Side-chain edits in a nanobody designed against a DUF86 domain-containing protein

The starting design is a 117-residue nanobody (VHH), modeled on a largely helical patch of a DUF86 domain-containing protein.

Target sequence: MRRSDLDFLLDIKTECEVIIRHTGNKSFQEFFENELLSRAIERSLEIIGKASKSVSELMKKEHSKIEWKKIAGLRDVIIHQYFGVDYDLIWDVIHNKVPDLYDQIIKILKAKT

Starting design: EVQLVESGGGLVQPGGSLRLSCVGSGRNFNSYNVGWYRQAPGQEPEFLARINLIGDASYADSVKGRFTISRDLAKSTVYLQMDYLKPEDTAVYYCNAKRYSDSPEAWGQGTQVTVSS

The predicted pose of the binder on its target:
């Protein structure tokens, strides 16, 4: 594994953990009404998307179960349309896509050893 | 769809210990939040503990300090270590998996724990 790929995977791991830790016990209304939380989660999603875009093509090919293109596009969907963002999309990303991604990233990092 | 199988129940004397296992299967089981509940006859189910995939755990006040939830993502297994068991801990123990608070839930069939002299 390239060192730059390791750095991007660790960035993805860290931001997934932020999302999972701070949203797991929240209702939709609690998330929507907490401006600081929602802005922090949107930033974490931006970082995940950017790191996923930067992962090497070899790594993406070796781990094609991860939806690299879709994850890389999260920044474009979320950042440009903050007040017009589809909240159903954000909720699905937070509770389904991010946990699934985290599990796959952990498997990649453990396979290194 | 995820499926859950509990094991590790049995008969134990007061003050003893048991370790329950919840083995999960199905697509993306590791991404689910997994909890333990128990139900004695004629009672409502009681929440005991919950753990997410990054290892953050929470506990009901009734079992804090005696029960420990943990998980092994490689084995797709969640454990409940129960120490210093009391007769009041006698119940059927269930594991439960869901992605978030209002999401659909999967339940195991339960494992009996009996604490008796």
């Amino acid at each position: 594994m390239r060192r730059s790929d390791l750095d991007f995977l660790l960035d993805i791991k860290t931001e997934c953990e932020v999302i999972i830790r701070h949203t797991g016990n929240k209702s939709f209304q609690e998330f929507f009404e907490n401006e600081l939380l929602s802005r922090a989660i949107e930033r974490s999603l931006e970082i995940i998307g950017k790191a996923s875009k930067s992962v090497s093509e070899l790594m993406k090919k070796e781990h094609s179960k991860i939806e690299w293109k879709k994850i890389a596009g999260l920044r474009d969907v979320i950042i440009h349309q903050y007040f017009g963002v589809d909240y159903d999309l954000i909720w699905d990303v937070i509770h389904n896509k991010v946990p699934d991604l985290y599990d796959q990233i952990i498997k990649i990092l453990k396979a290194k050893t | 769809e995820v499926q859950l199988v509990e094991s590790g129940g049995g008969l134990v004397q007061p003050g003893g210990s048991l370790r329950l296992s919840c083995v999960g299967s199905g697509r993306n089981f590791n991404s689910y939040n997994v909890g333990w509940y128990r139900q004695a006859p004629g009672q409502e189910p009681e929440f005991l503990a919950r753990i997410n995939l990054i290892g953050d755990a929470s506990y009901a006040d009734s079992v804090k300090g005696r029960f420990t939830i943990s998980r092994d993502l490689a084995k797709s297994t969640v454990y409940l270590q129960m120490d210093y068991l009391k007769p009041e801990d006698t119940a059927v123990y269930y594991c439960n998996a869901k992605r978030y608070s209002d999401s659909p839930e999967a339940w195991g069939q339960g494992t009996q724990v009996t604490v008796s002299s």

All structures and binding changes described here are computed, and none has been checked by experiment. Residues are numbered sequentially along each chain, not by an antibody scheme.

All three binding loops meet the target. In CDR1, N28 rests on target D100, N30 hydrogen-bonds to target D103, and S31 hydrogen-bonds to target P99 and D100. In CDR2, L53 lies against target I20, P99 and Y102, I54 against target E17, I20, R21 and Y102, and D56 forms a salt bridge with target R21. In CDR3, R99 pairs with target N96 and D100, while Y100 leans on target W91 and H95. Every edit is to the binder, and each candidate is compared with the baseline, the best design up to that point.

1. The modeled complex suggests that L53F greatly loosens binding relative to the baseline. The CDR2 leucine sits against a nonpolar patch formed by target I20, P99 and Y102, whereas the variant has no reliable placement on the target. Phenylalanine is also hydrophobic, but its broad, rigid ring may not fit the space. The starting design remains the baseline.

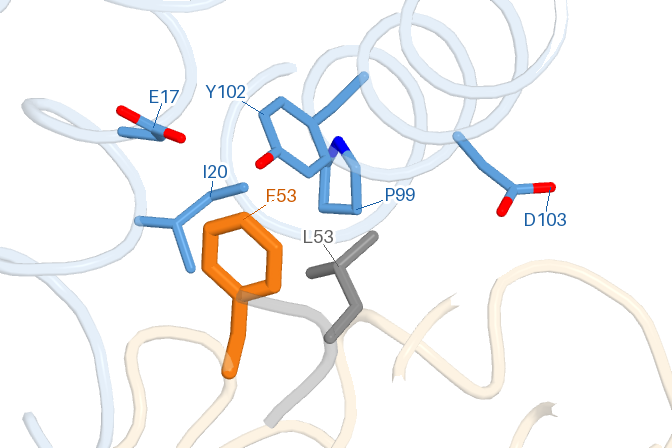
Binder edit L53F near target I20, P99 and Y102, with the old side chain in gray, the new one in orange and target residues in blue. Throughout, dashed lines are the polar contacts of just the one model drawn; the description keeps to bonds found in a majority of the models.

2. Binding-wise, the R99I variant is predicted to be severely impaired. The CDR3 arginine hydrogen-bonds to both the side chain and backbone of target N96 and forms a salt bridge with target D100. Isoleucine can do neither, which plausibly explains why no dependable complex emerges. The edit is dropped.

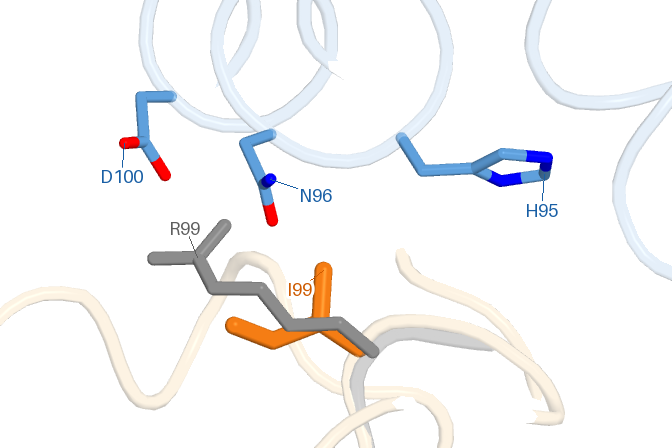
R99I, laid onto the earlier design's pose, with target H95, N96 and D100.

3. N52F appears highly detrimental to predicted binding and is not kept. N52, in CDR2, only grazes target I20, yet the phenylalanine variant cannot be placed with confidence. So faint a contact does not explain the result, although a large ring might disturb the neighboring binder residues L53 and I54.

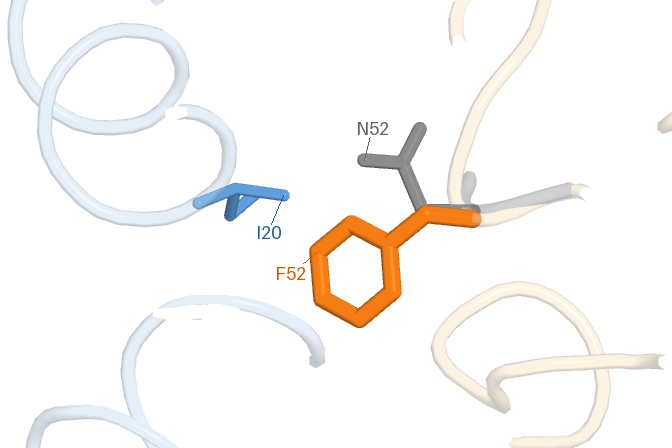
N52F, laid onto the earlier design's pose, with target I20.

4. The L53V variant looks like a much worse binder than the baseline in the model. Valine keeps the aliphatic character of leucine but is one carbon shorter, and may fail to reach far enough into the patch of target I20, P99 and Y102. Its binding mode is unresolved, and leucine stays.

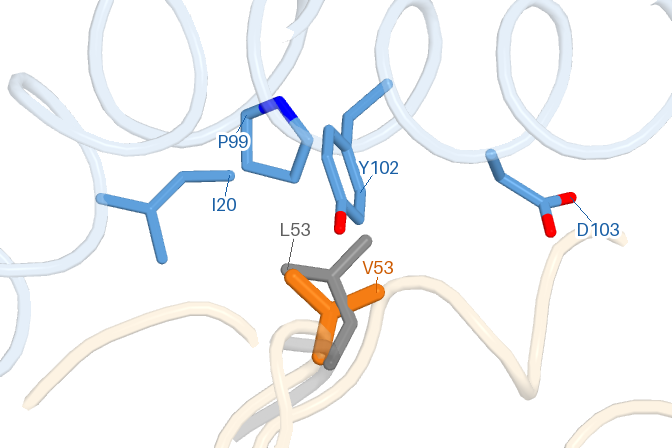
L53V beside target I20, P99, Y102 and D103.

5. With S31N+N52F, the binder is expected to bind far less tightly. The CDR1 serine hydrogen-bonds to the backbone at target P99 and D100 and to the D100 side chain, while N52 brushes target I20. The variant finds no convincing position and is discarded. N52F alone has a similar effect, so the pair says little about asparagine at position 31.

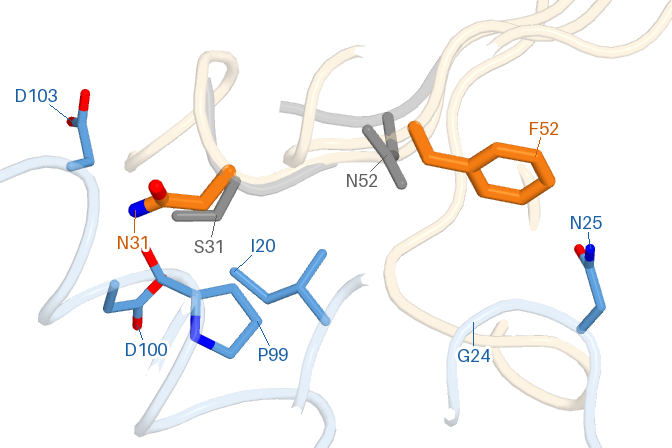
S31N+N52F, laid onto the earlier design's pose, with target I20, P99, D100 and D103.

6. The modeled complex suggests that S101P tightens binding. The CDR3 serine just reaches G24 in a target loop, and proline lightly touches both G24 and N25. This small change hardly accounts for the gain. Because proline restricts the backbone, it may instead help hold CDR3 in a suitable shape. S101P is carried forward in the new baseline.

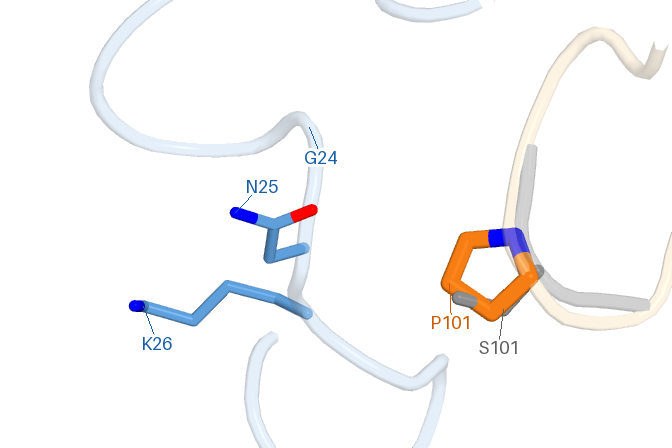
S101P next to target G24, N25 and K26.

7. Predicted binding of the N30S variant is strongly impaired. The CDR1 asparagine lies against target D103 and hydrogen-bonds to it, whereas the variant has no well-defined position on the target. Serine can also donate a hydrogen bond, but is probably too short to replace the amide here. N30 is retained.

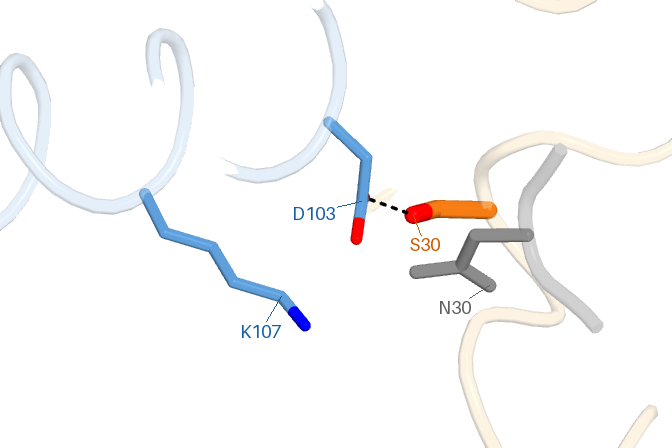
N30S with target D103 and K107.

8. S31R+I54S appears very detrimental to modeled binding, and neither edit is kept. S31 sits close to target P99 and D100, where a long arginine may lack room. I54 covers target E17, I20, R21 and Y102, a surface that a small, polar serine would be unlikely to span. No trustworthy complex is obtained, and either edit or both could be responsible.

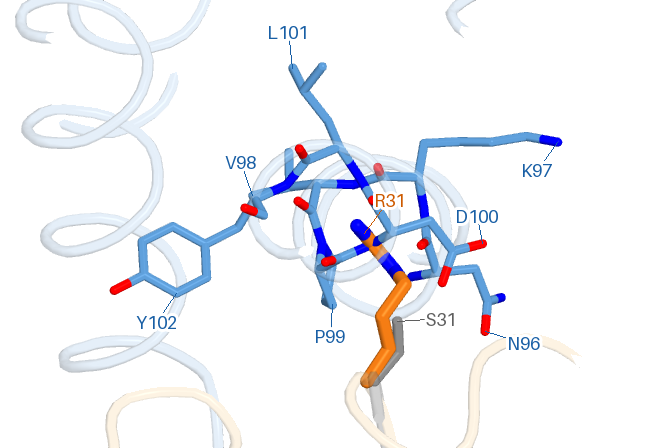
S31R, laid onto the earlier design's pose, with target N96, P99, D100 and Y102.

9. The N28V+L53Q variant looks like a far worse binder than the baseline by prediction. Valine replaces the CDR1 amide resting on target D100, and glutamine puts an amide where leucine meets target I20, P99 and Y102. Each edit arguably mismatches the polarity of its surroundings, but the variant cannot be positioned reliably and the pair alone does not separate their effects. Both are set aside.

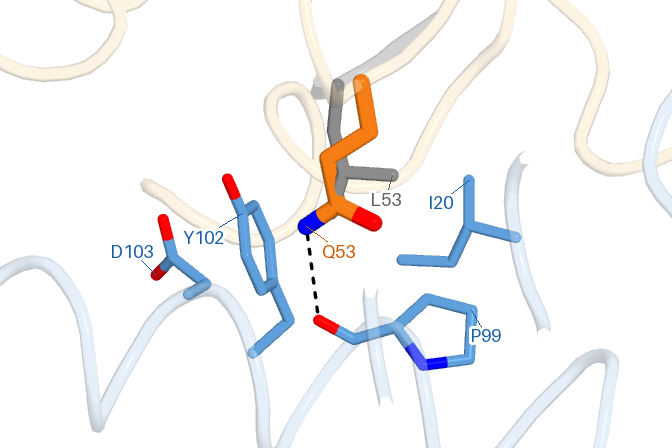
L53Q with target I20, P99, Y102 and D103.

10. With R99I, now on the baseline carrying S101P, the binder is expected to bind much less tightly. Arginine here still hydrogen-bonds to target N96 and pairs with the charge of target D100, and the isoleucine variant again lacks a credible placement. The proline evidently does not compensate for removing these polar contacts, so R99 stays.

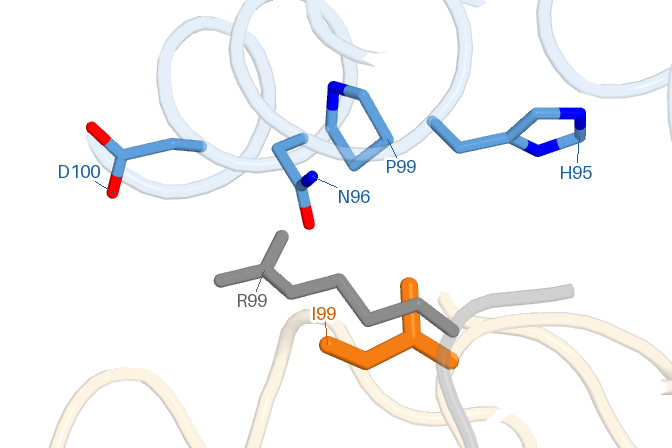
R99I with target H95, N96, P99 and D100.

11. The modeled complex suggests that L53Q on its own loosens binding. Like leucine, glutamine contacts target I20, P99 and Y102, and it adds a hydrogen bond to the P99 backbone. Binder P101 also reaches target K26. However, binder N28 leaves target D100, and S31 loses a hydrogen bond to that residue. The new bond seemingly does not repay the weaker CDR1 contacts and the cost of an amide on a nonpolar patch. The edit is not kept, and its milder effect than in candidate 9 suggests that N28V adds harm there.

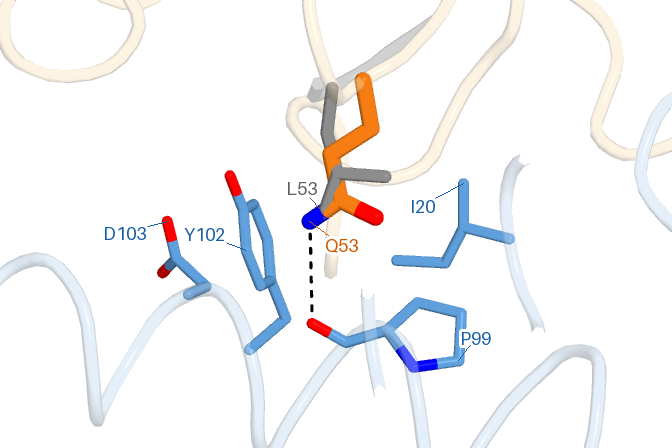
L53Q against target I20, P99, Y102 and D103.

12. Binding-wise, the S31T variant is computed to be impaired. Threonine touches target P99 and D103 but lacks serine's hydrogen bonds to target D100. Binder N28 also loses contact with D100, and N30 loses both its packing and its hydrogen bond with D103. One extra methyl group thus seems enough to unsettle the CDR1 contacts, and serine is retained.

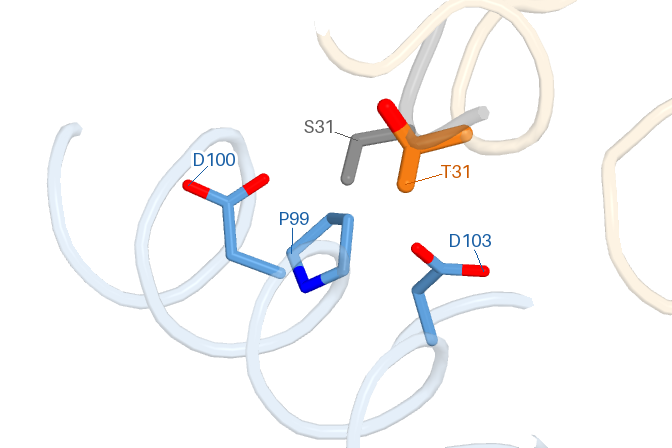
S31T near target P99, D100 and D103.

13. D56E appears detrimental to predicted binding and is not adopted. Glutamate preserves the salt bridge from CDR2 to target R21 and adds packing against that residue, so the contacts do not explain the decline. Keeping a charge pair does not by itself make an edit harmless.

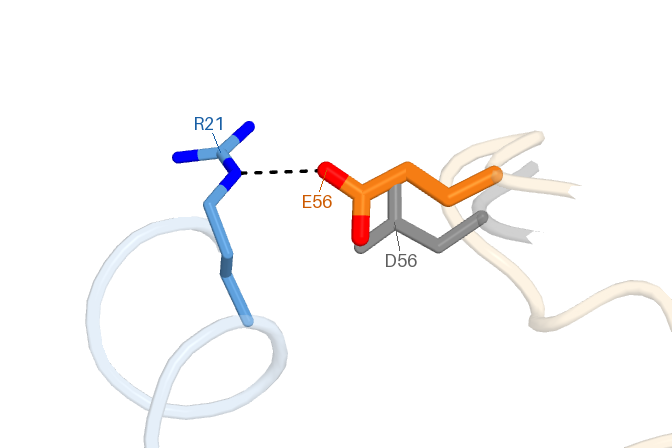
D56E facing target R21.

14. The N28L+L53A variant looks like a much worse binder than the baseline in the calculation. Leucine brings a nonpolar group to where N28 meets acidic target D100, and alanine removes most of the side chain covering target I20, P99 and Y102. The arrangement of the complex is left uncertain. Too little bulk at position 53 would agree with L53V, but the two edits cannot be separated, and both are dropped.

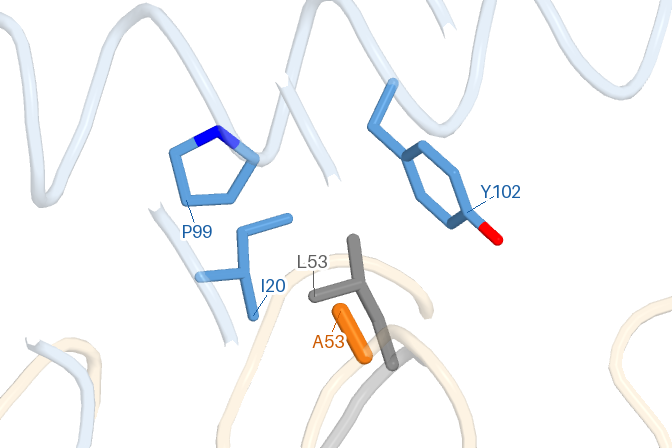
L53A with target I20, P99 and Y102.

15. With Y100N, the binder is expected to bind less tightly. In this baseline the CDR3 tyrosine rests on target H95, while asparagine touches both H95 and W91. Binder P101 gains contact with target K26, and binder D102 meets target S27 and hydrogen-bonds to the backbone of target F28. The added contacts do not explain the loss, though a small amide may be a poor substitute for a ring beside aromatic residues. Tyrosine stays.

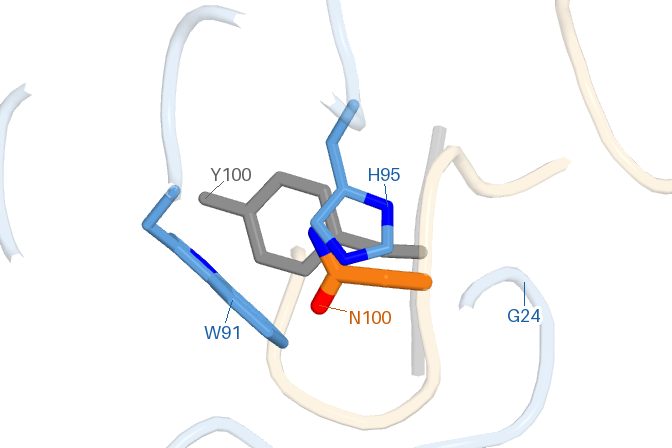
Y100N with target G24, W91 and H95.

16. The modeled complex suggests that N33S+D56Q tightens binding. Position 33, in CDR1, has no persistent target contact as either asparagine or serine. At position 56, the salt bridge to target R21 gives way to packing on R21 and a hydrogen bond to its backbone. Glutamine has about the reach of glutamate but is neutral and can donate hydrogen bonds, which may suit this site. An indirect effect of N33S is also possible, so neither edit can be credited alone. Both join S101P in the baseline.

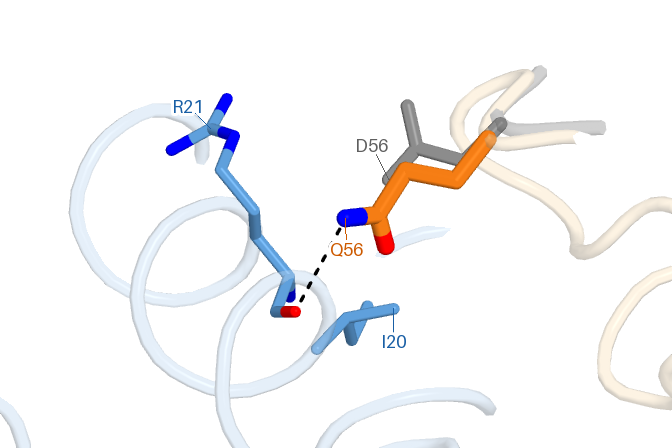
D56Q beside target I20 and R21.

17. Binding-wise, the Y100I variant is predicted to be heavily impaired. Tyrosine lies against target W91 and H95 in the current baseline, and the isoleucine variant adopts no dependable position. Together with Y100N, this suggests that a flat aromatic ring offers something that neither a small amide nor a branched aliphatic group supplies. The baseline is unchanged.

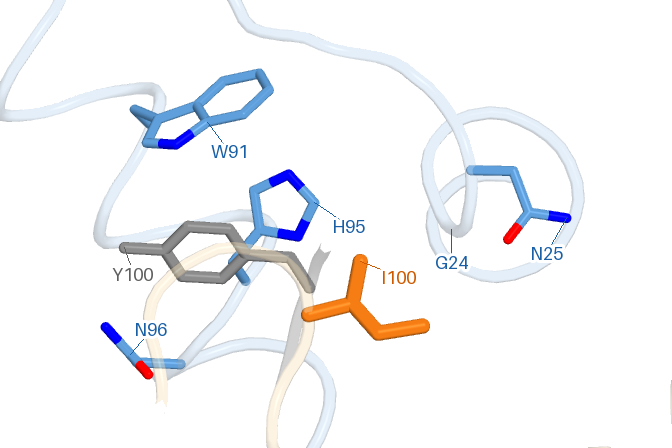
Y100I with target W91, H95 and N96.

18. Q56W+R99N appears highly detrimental to computed binding. Tryptophan puts a bulky ring where glutamine contacts target R21. Asparagine, though polar, lacks the length and charge with which R99 engages target N96 and D100. The variant cannot be placed with confidence and is discarded. The result is consistent with R99I, but a contribution from Q56W cannot be excluded.

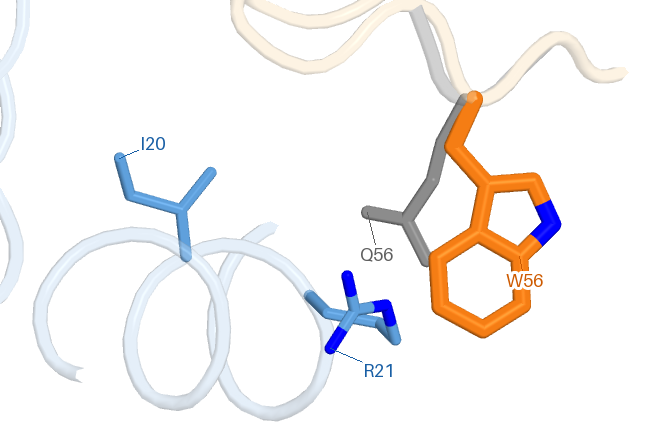
Q56W, laid onto the earlier design's pose, with target I20 and R21.

19. The L53I variant looks like a better binder than the baseline in the model. Isoleucine keeps the contacts with target I20 and Y102 and exchanges P99 for D103. It has the size and nonpolar character of leucine but branches closer to the backbone, which may fit the surface better. Valine shares that branching, so the additional carbon probably matters too. L53I is carried forward.

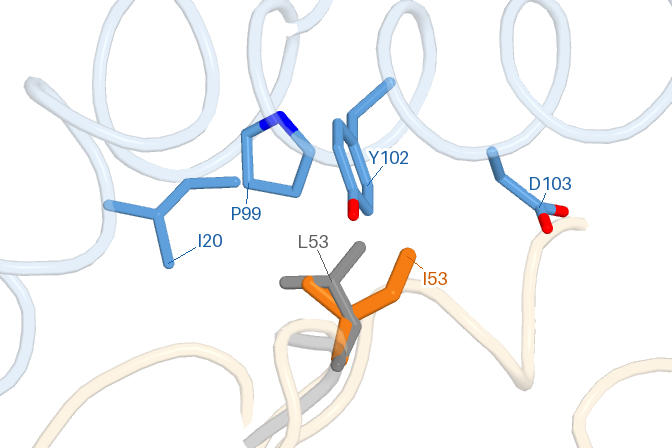
L53I against target I20, P99, Y102 and D103.

The best design overall carries N33S+L53I+D56Q+S101P and is predicted to bind far better than the starting design, although its interface is modeled with only moderate confidence.

Final design: EVQLVESGGGLVQPGGSLRLSCVGSGRNFNSYSVGWYRQAPGQEPEFLARINIIGQASYADSVKGRFTISRDLAKSTVYLQMDYLKPEDTAVYYCNAKRYPDSPEAWGQGTQVTVSS

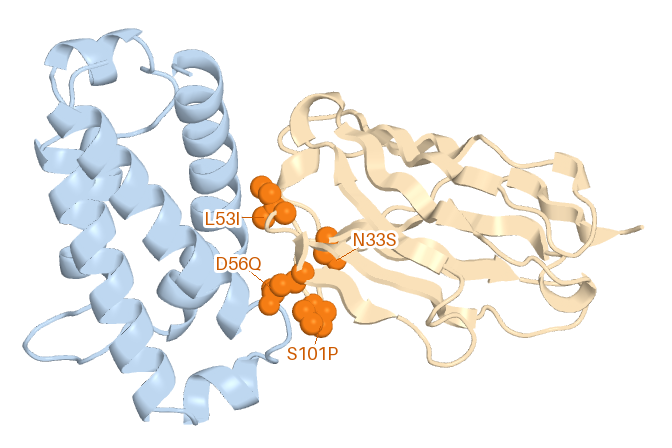
The whole final complex, with the target in pale blue, the binder in pale orange and the side chains that differ from the start as orange spheres.

Against this target, the predictions favor a nonpolar CDR2 contact supported by precise polar contacts from CDR1 and CDR3. At target I20 and Y102, they favor a medium-sized aliphatic side chain at binder position 53, with isoleucine ahead of leucine, and disfavor shorter, aromatic or polar replacements. Binder I54 extends this contact to target E17 and R21, though it is never edited alone. Around target N96, P99, D100 and D103, they favor the long, positively charged R99, the small hydroxyl of S31 and the amide of N30, with N28 probably worth keeping as well.

Toward the edges, the predictions favor aromatic Y100 on target W91 and H95, and P101 against target N25. They also favor neutral Q56 on target R21, at least alongside S33, even though it forms no salt bridge and shows only packing in the final model. They argue against a bulky ring at binder position 52, a longer acid at 56, a shorter side chain at 30, added bulk at 31 and loss of the arginine at 99.